Q: The target is the regulatory protein TetR from Hyphomicrobiales, possibly just one domain of it: MNKQIKRRRGGPRTFNRDEAIDIAMHLFWRHGYEGVSLNDLTTAIGIAPPSLYAAFGSKAGLYREALDHYSGIPGALFNLEGASTLEDTVSAILRQGADAVTDPAGERGCMVSSGMLQCAEEHAALARVLSERRDMMRETIAQALGRWLNSDRARSLARFLVVVLQGMSVQARDGATREELEDVVQDALLVSLTARKTGTK

The starting minibinder is: MYSFYTKKELKVFKSLKKLADEDPEKAKKKFKKLLKKEKNPKILMAVIIIYIGKLAYIFDFKDPKKILKKVLKNKTPIIPF

Here is the predicted structure of the unmutated complex.
């Protein structure tokens, strides 16, 4: 984003709100909520603090805008349309996840998977939003798996897949390539399709 | 830019988000109608995302899982990451 300098010349009415949110989203995605100061935001967007408050209410308000913006980027929603087998479904989930966390157009990793995991108690409301988003992901995966699996197995496999997706997010942040994550995808796919000992489930 | 959404879908998403910010009671009413009538799975998922981020937080609504189950009964093929 190379539009920061132009933003510094005007008040709130002269900056592009969507571009400001996109800049903020990338900062929060890369550094976390608490890792981004108000000064970082105003400097990057090119506006004064009163303009930021007028437009977004607070840092928390801007974070919520950024999180909503994140929900619309490529890779933030997995499309399973056309998946006709358990294997297709698991493969689509894992591969779209690996693609999303290594996409050169974005920051490394997933903003939701790692967001607000550890934070000051004063941010508990934001942490709950992120926790509920992660729960929604797991439950949506379990429901998708329910086309082929009973509810206990679908729920168990969904948790396994979320663990893998969240782990790939961390690995991508640490520099793992898409190719290195492909090995993870292959191993997780094999495990997902292999029956566990059936006597207990 | 929300490239996952078409321009038309993005306009709907932004309108729903703005309504949730400005008039949460009216938003709740509109979301209930959308859950019954909307066929586009991307819009239905946007409803759930906004609900979790704004309406559940504000209203301390019943379990968001009930709303998700209604969306998934329509066999939406979208998973939020």
């Amino acid at each position: 984003m190379n539009k920061q300098i132009k933003r510094r010349r005007g008040g709130p009415r002269t900056f592009n709100r969507d571009e400001a949110i996109d800049i903020a989203m990338h900062l929060f995605w890369r550094h976390g909520y608490e890792g981004v100061s108000l000064n970082d935001l105003t400097t990057a967007i090119g506006i004064a603090p009163p303009s930021l408050y007028a437009a977004f209410g607070s840092k928390a308000g801007l974070y919520r805008e950024a999180l909503d913006h994140y929900s619309g980027i490529p890779g933030a929603l997995f499309n399973l349309e056309g998946a006709s087998t358990l294997e297709d479904t698991v493969s689509a989930i894992l591969r779209q996840g690996a693609d999303a966390v290594t996409d050169p157009a974005g920051e490394r990793g997933c903003m939701v998977s790692s967001g607000m995991l550890q934070c000051a108690e004063e941010h508990a409301a934001l942490a709950r939003v992120l926790s509920e988003r992660r729960d929604m992901m797991r439950e949506t995966i379990a429901q998708a798996l329910g086309r082929w699996l009973n509810s206990d197995r679908a729920r168990s496999l969904a948790r396994f897949l979320v663990v893998v997706l969240q782990g790939m997010s961390v690995q991508a942040r640490d520099g793992a390539t898409r190719e290195e994550l492909e090995d993870v995808v292959q191993d997780a796919l094999l495990v997902s399709l292999t029956a566990r000992k059936t006597g207990t489930k | 830019m929300y490239s996952f959404y078409t321009k038309k879908e993005l306009k709907v998403f932004k309108s729903l988000k703005k309504l949730a910010d400005e008039d949460p009671e009216k938003a709740k009413k509109k979301f209930k109608k959308l859950l019954k009538k909307e066929k586009n799975p991307k819009i239905l998922m946007a409803v759930i995302i906004i609900y979790i981020g704004k309406l559940a937080y504000i209203f301390d609504f019943k379990d968001p899982k009930k709303i998700l189950k209604k969306v998934l009964k329509n066999k939406t093929p979208i998973i939020p990451f």

A: All the structures and outcomes here are computed predictions, and none has been checked by experiment.

Q: In the first round, what's F13T/I52L likely to do to binding?

A: Likely diminish it. The edits sit in the binder's first and third helices, but neither version settles into a reliable pose, so contacts can't explain the result. The starting design remains the baseline.

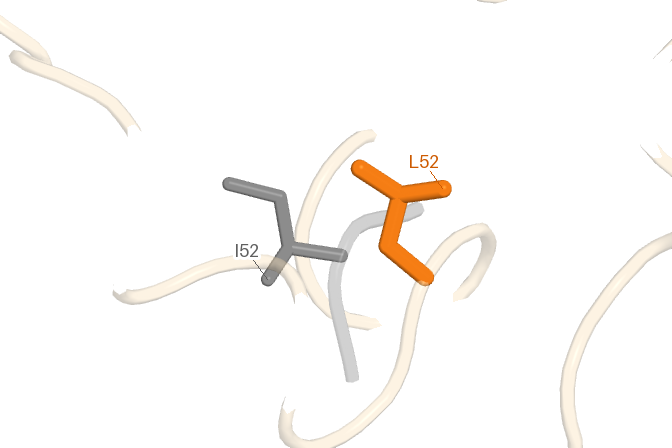
I52L, with the old binder laid onto the new pose and no target residue near enough to draw; close-ups show old side chains in gray, new ones in orange and target residues in blue. Throughout, dashed lines are the polar contacts of just the one model drawn; the text goes by what most predictions agree on, which may be fewer bonds.

Q: I'm tempted to drop Y2W/F81L from the panel. Would that mean missing a better binder?

A: No, drop it; predicted binding declines. These loop edits lie at opposite ends of the binder, and there is still no trustworthy pose to interpret.

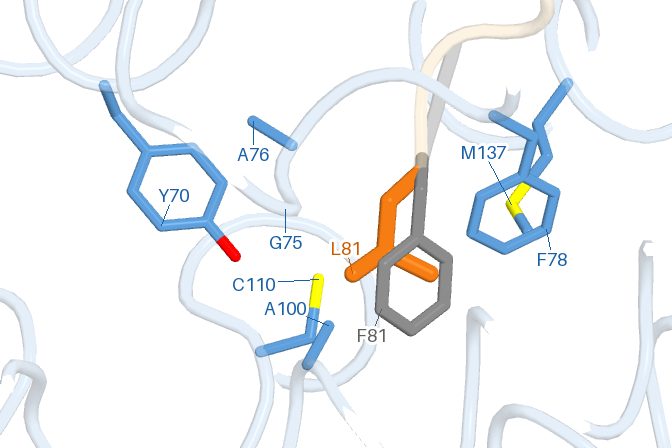
F81L, with target residues including Ala76, Phe78, Ala100, Cys110 and Met137.

Q: Would the K54R/P77F/I78F variant bind better or worse than the baseline?

A: Far better, by prediction, and it becomes the baseline. A defined pose emerges. Arg54, in the binder's third helix, forms salt bridges with the target's acidic Glu65 and Asp68. In the binder's tail, Phe77 makes a backbone hydrogen bond with target Leu80 and rests against Glu81, while Phe78 lies on target Asn79. Charge pairing and strand pairing may both help, but no single edit can take the credit.

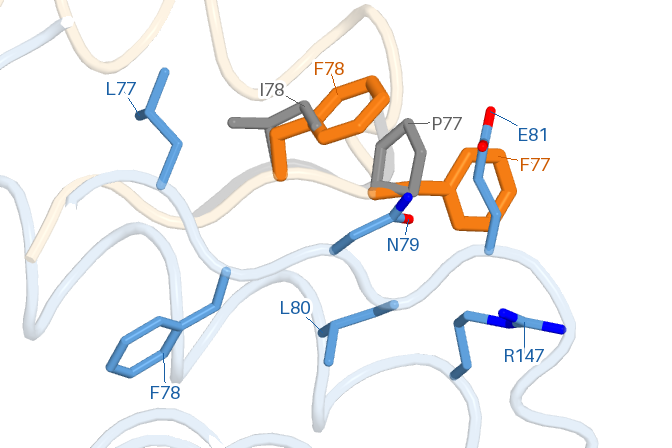
P77F/I78F, with target Leu77 through Glu81 and Arg147.

Q: Rate Y2S/F61Q as a modification to binding.

A: Harmful, most likely, so it's discarded. The binder's Tyr2, in the opening loop, lies against target Asp68, His69 and Gly72, whereas serine only grazes Ile73 and Pro74. Its Phe61, in the fourth helix, packs against target Arg128 and Glu132, whereas glutamine finds no lasting partner. Losing either ring could be responsible.

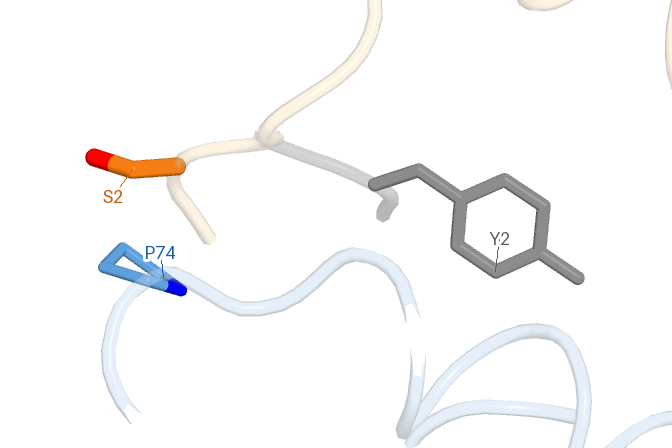
Y2S beside target Pro74, with the old binder laid onto the new pose.

Q: What should M45Y do to binding?

A: Likely enhance it, so it joins the baseline. The local contacts don't explain why: Met45, in the binder's third helix, just brushes target Thr140, and tyrosine has no consistent contact in this model. Elsewhere, binder Met1 gains packing against target Asp18.

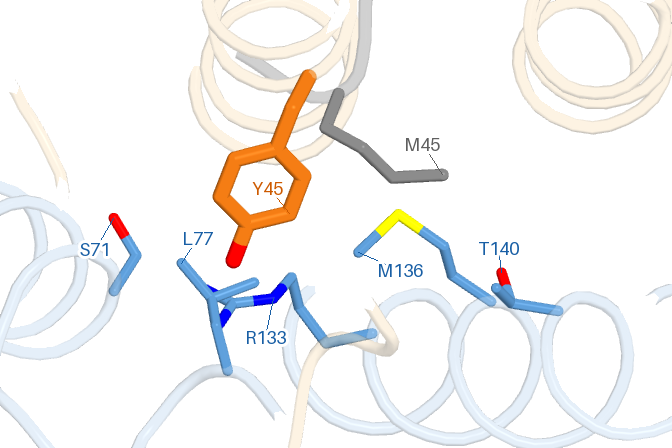
M45Y, with target Ser71, Leu77, Arg133, Met136 and Thr140.

Q: Would skipping I49N mean missing a better binder?

A: No, skip it; predicted binding falls. Ile49, in the binder's third helix, touches target Arg133 and Met136, while the polar asparagine keeps only Arg133. Binder Ser3 and Tyr5 also let go of target Gly72. In this pose, asparagine seems to give up hydrophobic contact without a hydrogen bond in return.

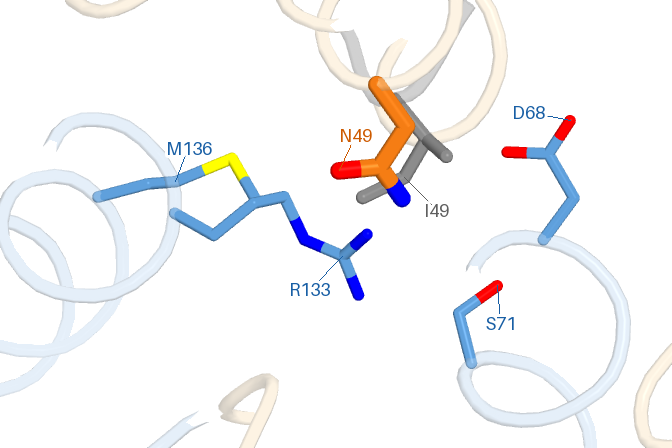
I49N, with target Asp68, Ser71, Arg133 and Met136.

Q: Does I49L/F61L/F77W bind better or worse than the baseline?

A: Worse, the model predicts, so it's set aside. Binder Leu49 trades target Met136 for Ser71, and Leu61 loses phenylalanine's hold on target Arg128 and Glu132. Binder Trp77 keeps the backbone bond to target Leu80. Both variants that replace Phe61 lose its packing and fare worse, which suggests the ring matters, though neither isolates it.

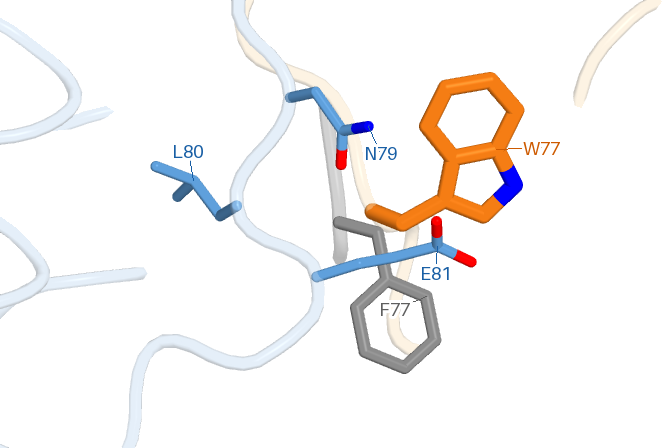
F77W, with target Asn79, Leu80 and Glu81.

Q: How would you rate Y2K/A56V?

A: Probably harmful, and the baseline stays. The binder's Tyr2 rests on target His69, while lysine merely skims Pro74. In the third helix, binder Ala56 has no steady partner, and valine hardly reaches target Arg128. Binder Met1 and Ser3 also lose contacts, so the N-terminus appears to loosen, but either edit could be the cause.

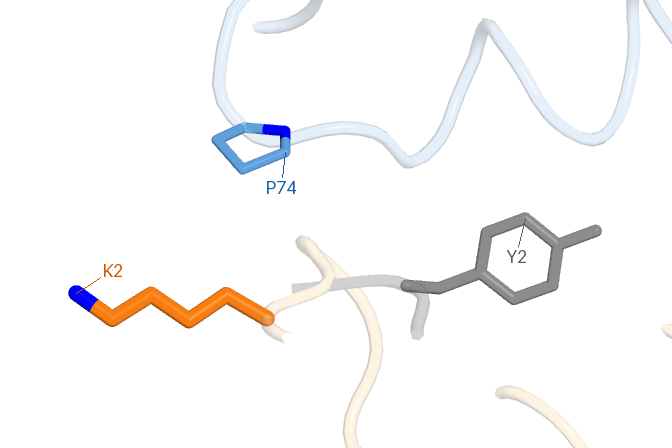
Y2K beside target Pro74, with the old binder laid onto the new pose.

Q: What's T6S likely to do?

A: Likely nothing, so the binder keeps Thr6. Neither side chain at this loop position stays in touch with the target. Binder Met1 and Ser3 shed some contacts at no apparent cost, which cautions against reading much into those particular losses.

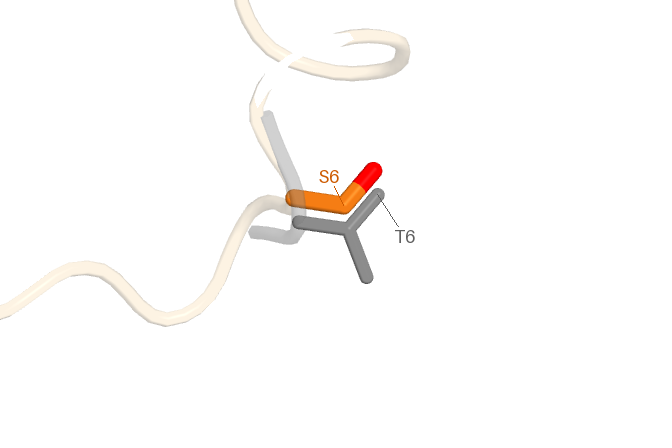
T6S, with no target residue near enough to draw.

Q: If I leave out F77P, do I miss a better binder?

A: No, it's predicted to bind about the same, and Phe77 stays. Restoring the binder's original proline preserves the backbone bond to target Leu80 and the packing on Glu81. That suggests the backbone matters more here than the ring, and that the gain in round three may owe more to K54R, I78F or both.

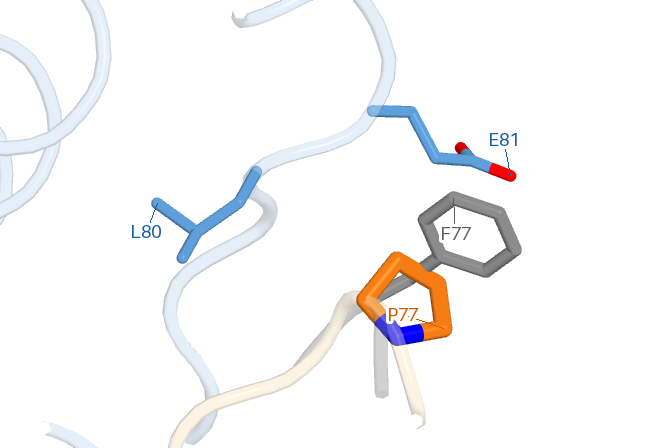
F77P, with target Leu80 and Glu81.

Q: Would I49N/D63E bind better or worse than the baseline?

A: Better, as modelled, and both edits carry forward. Binder Asn49 again gives up target Met136, but now hydrogen-bonds to Ser71 and Arg133. Position 63, in the binder's fourth helix, has no stable target contact as either residue. Binder Lys65 gains a salt bridge with target Glu132, and Lys42 meets target Leu77. Since I49N alone fares worse, D63E seems to help indirectly, perhaps through a shift that satisfies asparagine's polar groups.

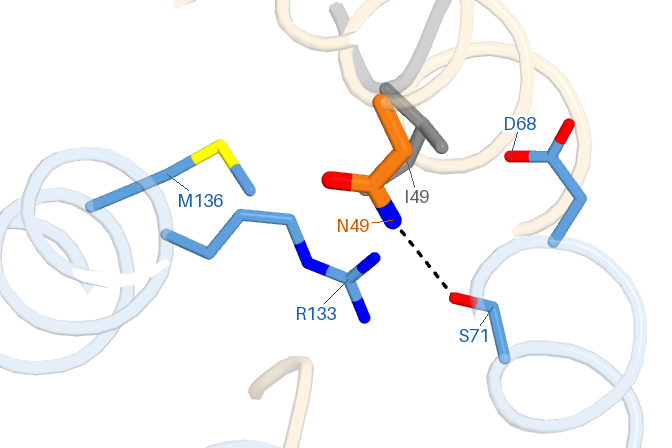
I49N, with target Asp68, Ser71, Arg133 and Met136.

Q: Rate F81I for its effect on binding.

A: Most likely harmful, so Phe81 stays. This C-terminal binder residue fills a largely hydrophobic pocket formed by target Ala76, Phe78, Ala100, Val101, Cys110 and Met137. Isoleucine keeps the backbone bond to Ala76 but loses Ala100, Val101 and Cys110. The shorter, branched side chain apparently can't reach as deep as the ring.

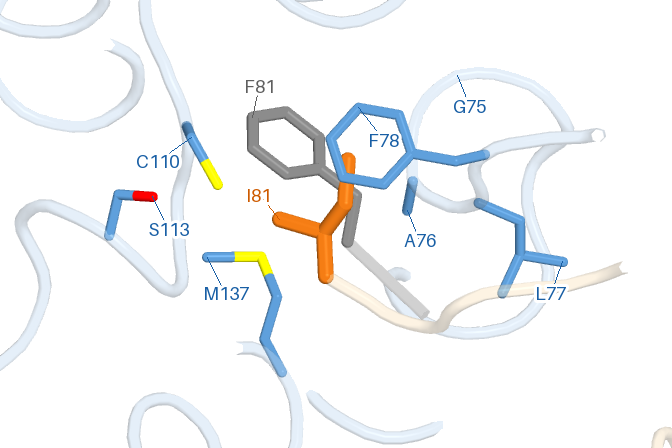
F81I, with target residues including Ala76, Phe78, Cys110 and Met137.

Q: What's the likely effect of F78Y?

A: Probably none, and the baseline is unchanged. In the binder's short strand, either ring lies across target Leu77, Asn79 and Glu81. Tyrosine adds a hydrogen bond to Glu81, which may do little more than replace bonds to water.

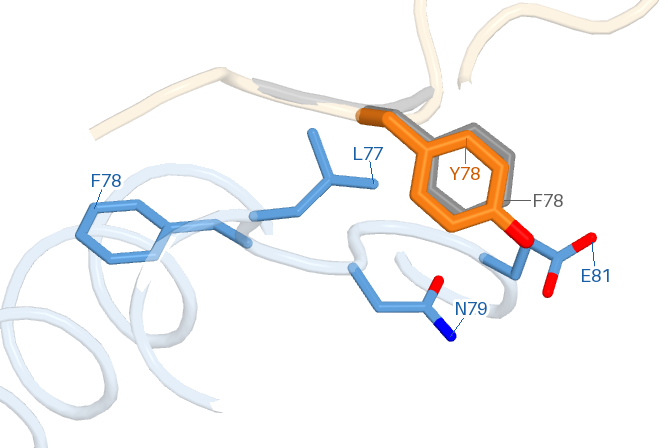
F78Y, with target Leu77, Phe78, Asn79 and Glu81.

Q: I'm tempted to drop P80K. Would I lose a better binder?

A: No, drop it; binding is expected to weaken. Pro80, in the binder's strand, sits against target Thr140. Lysine instead reaches target Leu77 and Ser71, bonding to the latter's backbone. Meanwhile binder Asn49 loses its bond to Ser71, Tyr45 leaves target Leu77, and Ile79 leaves target Met137. The long side chain may disturb its neighbours where compact proline fits.

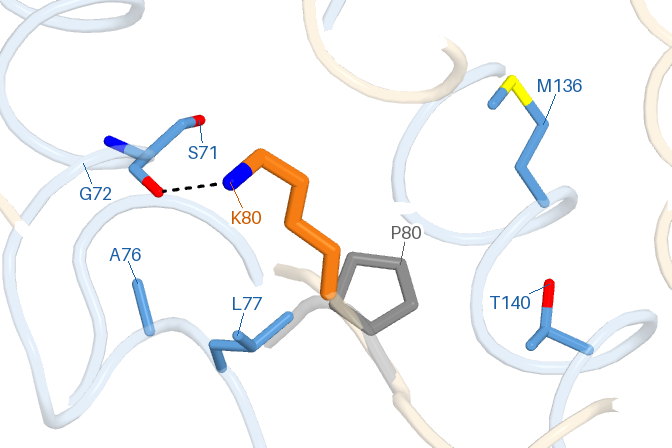
P80K, with target residues including Ser71, Leu77 and Thr140.

Q: Is L72Y better or worse than the baseline?

A: Far worse in the prediction, so Leu72 stays. This leucine in the binder's fourth helix only grazes target Gln143, while tyrosine presses on Thr140 and Gln143. But binder Lys42 and Tyr45 lose target Leu77, Asn49 loses its bond to target Ser71, and binder Asp21 ends up near the like-charged target Glu65. The bulky ring plausibly pushes the binder out of position.

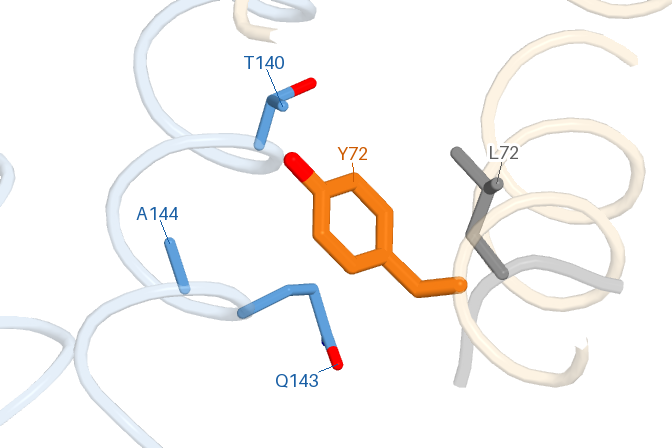
L72Y, with target Thr140, Gln143 and Ala144.

Q: How does M1Y rate?

A: Harmful, most likely, and it isn't kept. The binder's Met1 touches target Asp18 and His69, whereas tyrosine lies on Pro74, which binder Tyr2 loses. The salt bridge from binder Lys65 to target Glu132 goes too. Flexible methionine may suit this spot better than a rigid ring.

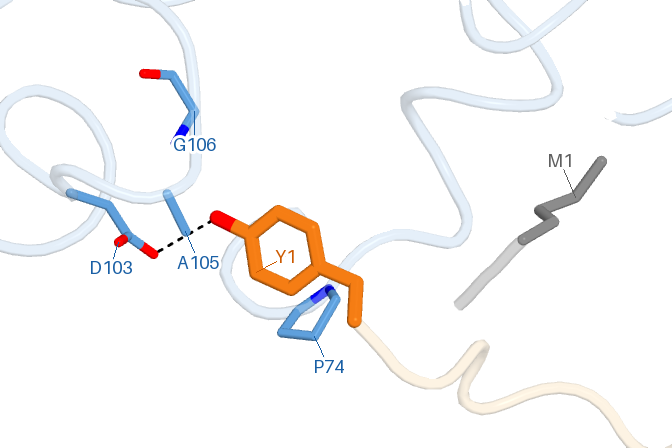
M1Y, with target Pro74, Asp103, Ala105 and Gly106 and the old binder laid onto the new pose.

Q: What's Y2K likely to do to binding on this baseline?

A: Likely enhance it, and it's kept. The binder's Tyr2 packs against target Pro74, while lysine only brushes Gly72, Ile73 and Pro74. The benefit seems to lie next door, where binder Met1 gains a backbone hydrogen bond to target Asp22 and nestles against Met25 and His26. Removing the ring isn't a general recipe, since Y2S and Y2K both fare worse in earlier pairings. The partner edits or the different baselines could account for that.

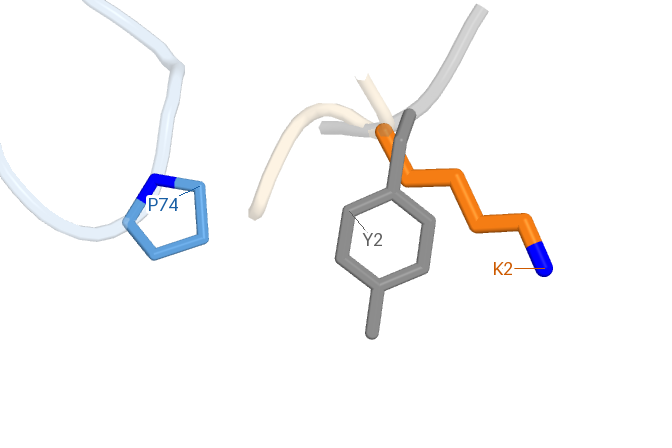
Y2K beside target Pro74.

Q: Which design is best overall?

A: That one, carrying Y2K/M45Y/I49N/K54R/D63E/P77F/I78F. It has a confidently modelled interface and is predicted to bind far better than the start: MKSFYTKKELKVFKSLKKLADEDPEKAKKKFKKLLKKEKNPKILYAVINIYIGRLAYIFDFKEPKKILKKVLKNKTFFIPF

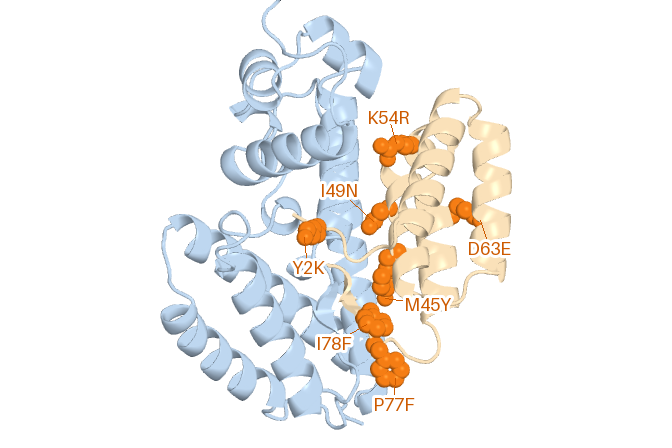
The final complex, with the target in pale blue, the binder in pale orange and side chains that differ from the start as orange spheres.

Q: What does this target want from a binder?

A: The predictions favor a tail that pairs its backbone with target Ala76, Phe78 and Leu80, and ends in an aromatic Phe81 filling the pocket by target Ala100, Val101 and Cys110. Within that tail, binder position 80 favors compact proline, position 78 accepts phenylalanine or tyrosine, and position 77 accepts phenylalanine or proline.

Along the binder's helices, they favor positive charges facing acidic patches: Lys17 and Arg54 toward target Glu65 and Asp68, and Lys65 toward target Glu132 and Asp135. Binder Tyr45 ends up against target Leu77, Met136 and Thr140, and Phe61 covers target Arg128 and Glu132. Binder Asn49, bonded to target Arg133, is favored only alongside Glu63. At the N-terminus, the models prefer a flexible Met1, followed by Lys2, that tucks against target Met25, His26 and Trp29.

They disfavor trading the ring at binder position 81 for isoleucine, putting lysine at 80, or placing tyrosine at 1 or, above all, 72. Extra contact at one residue doesn't appear to pay when it unsettles the rest of the interface.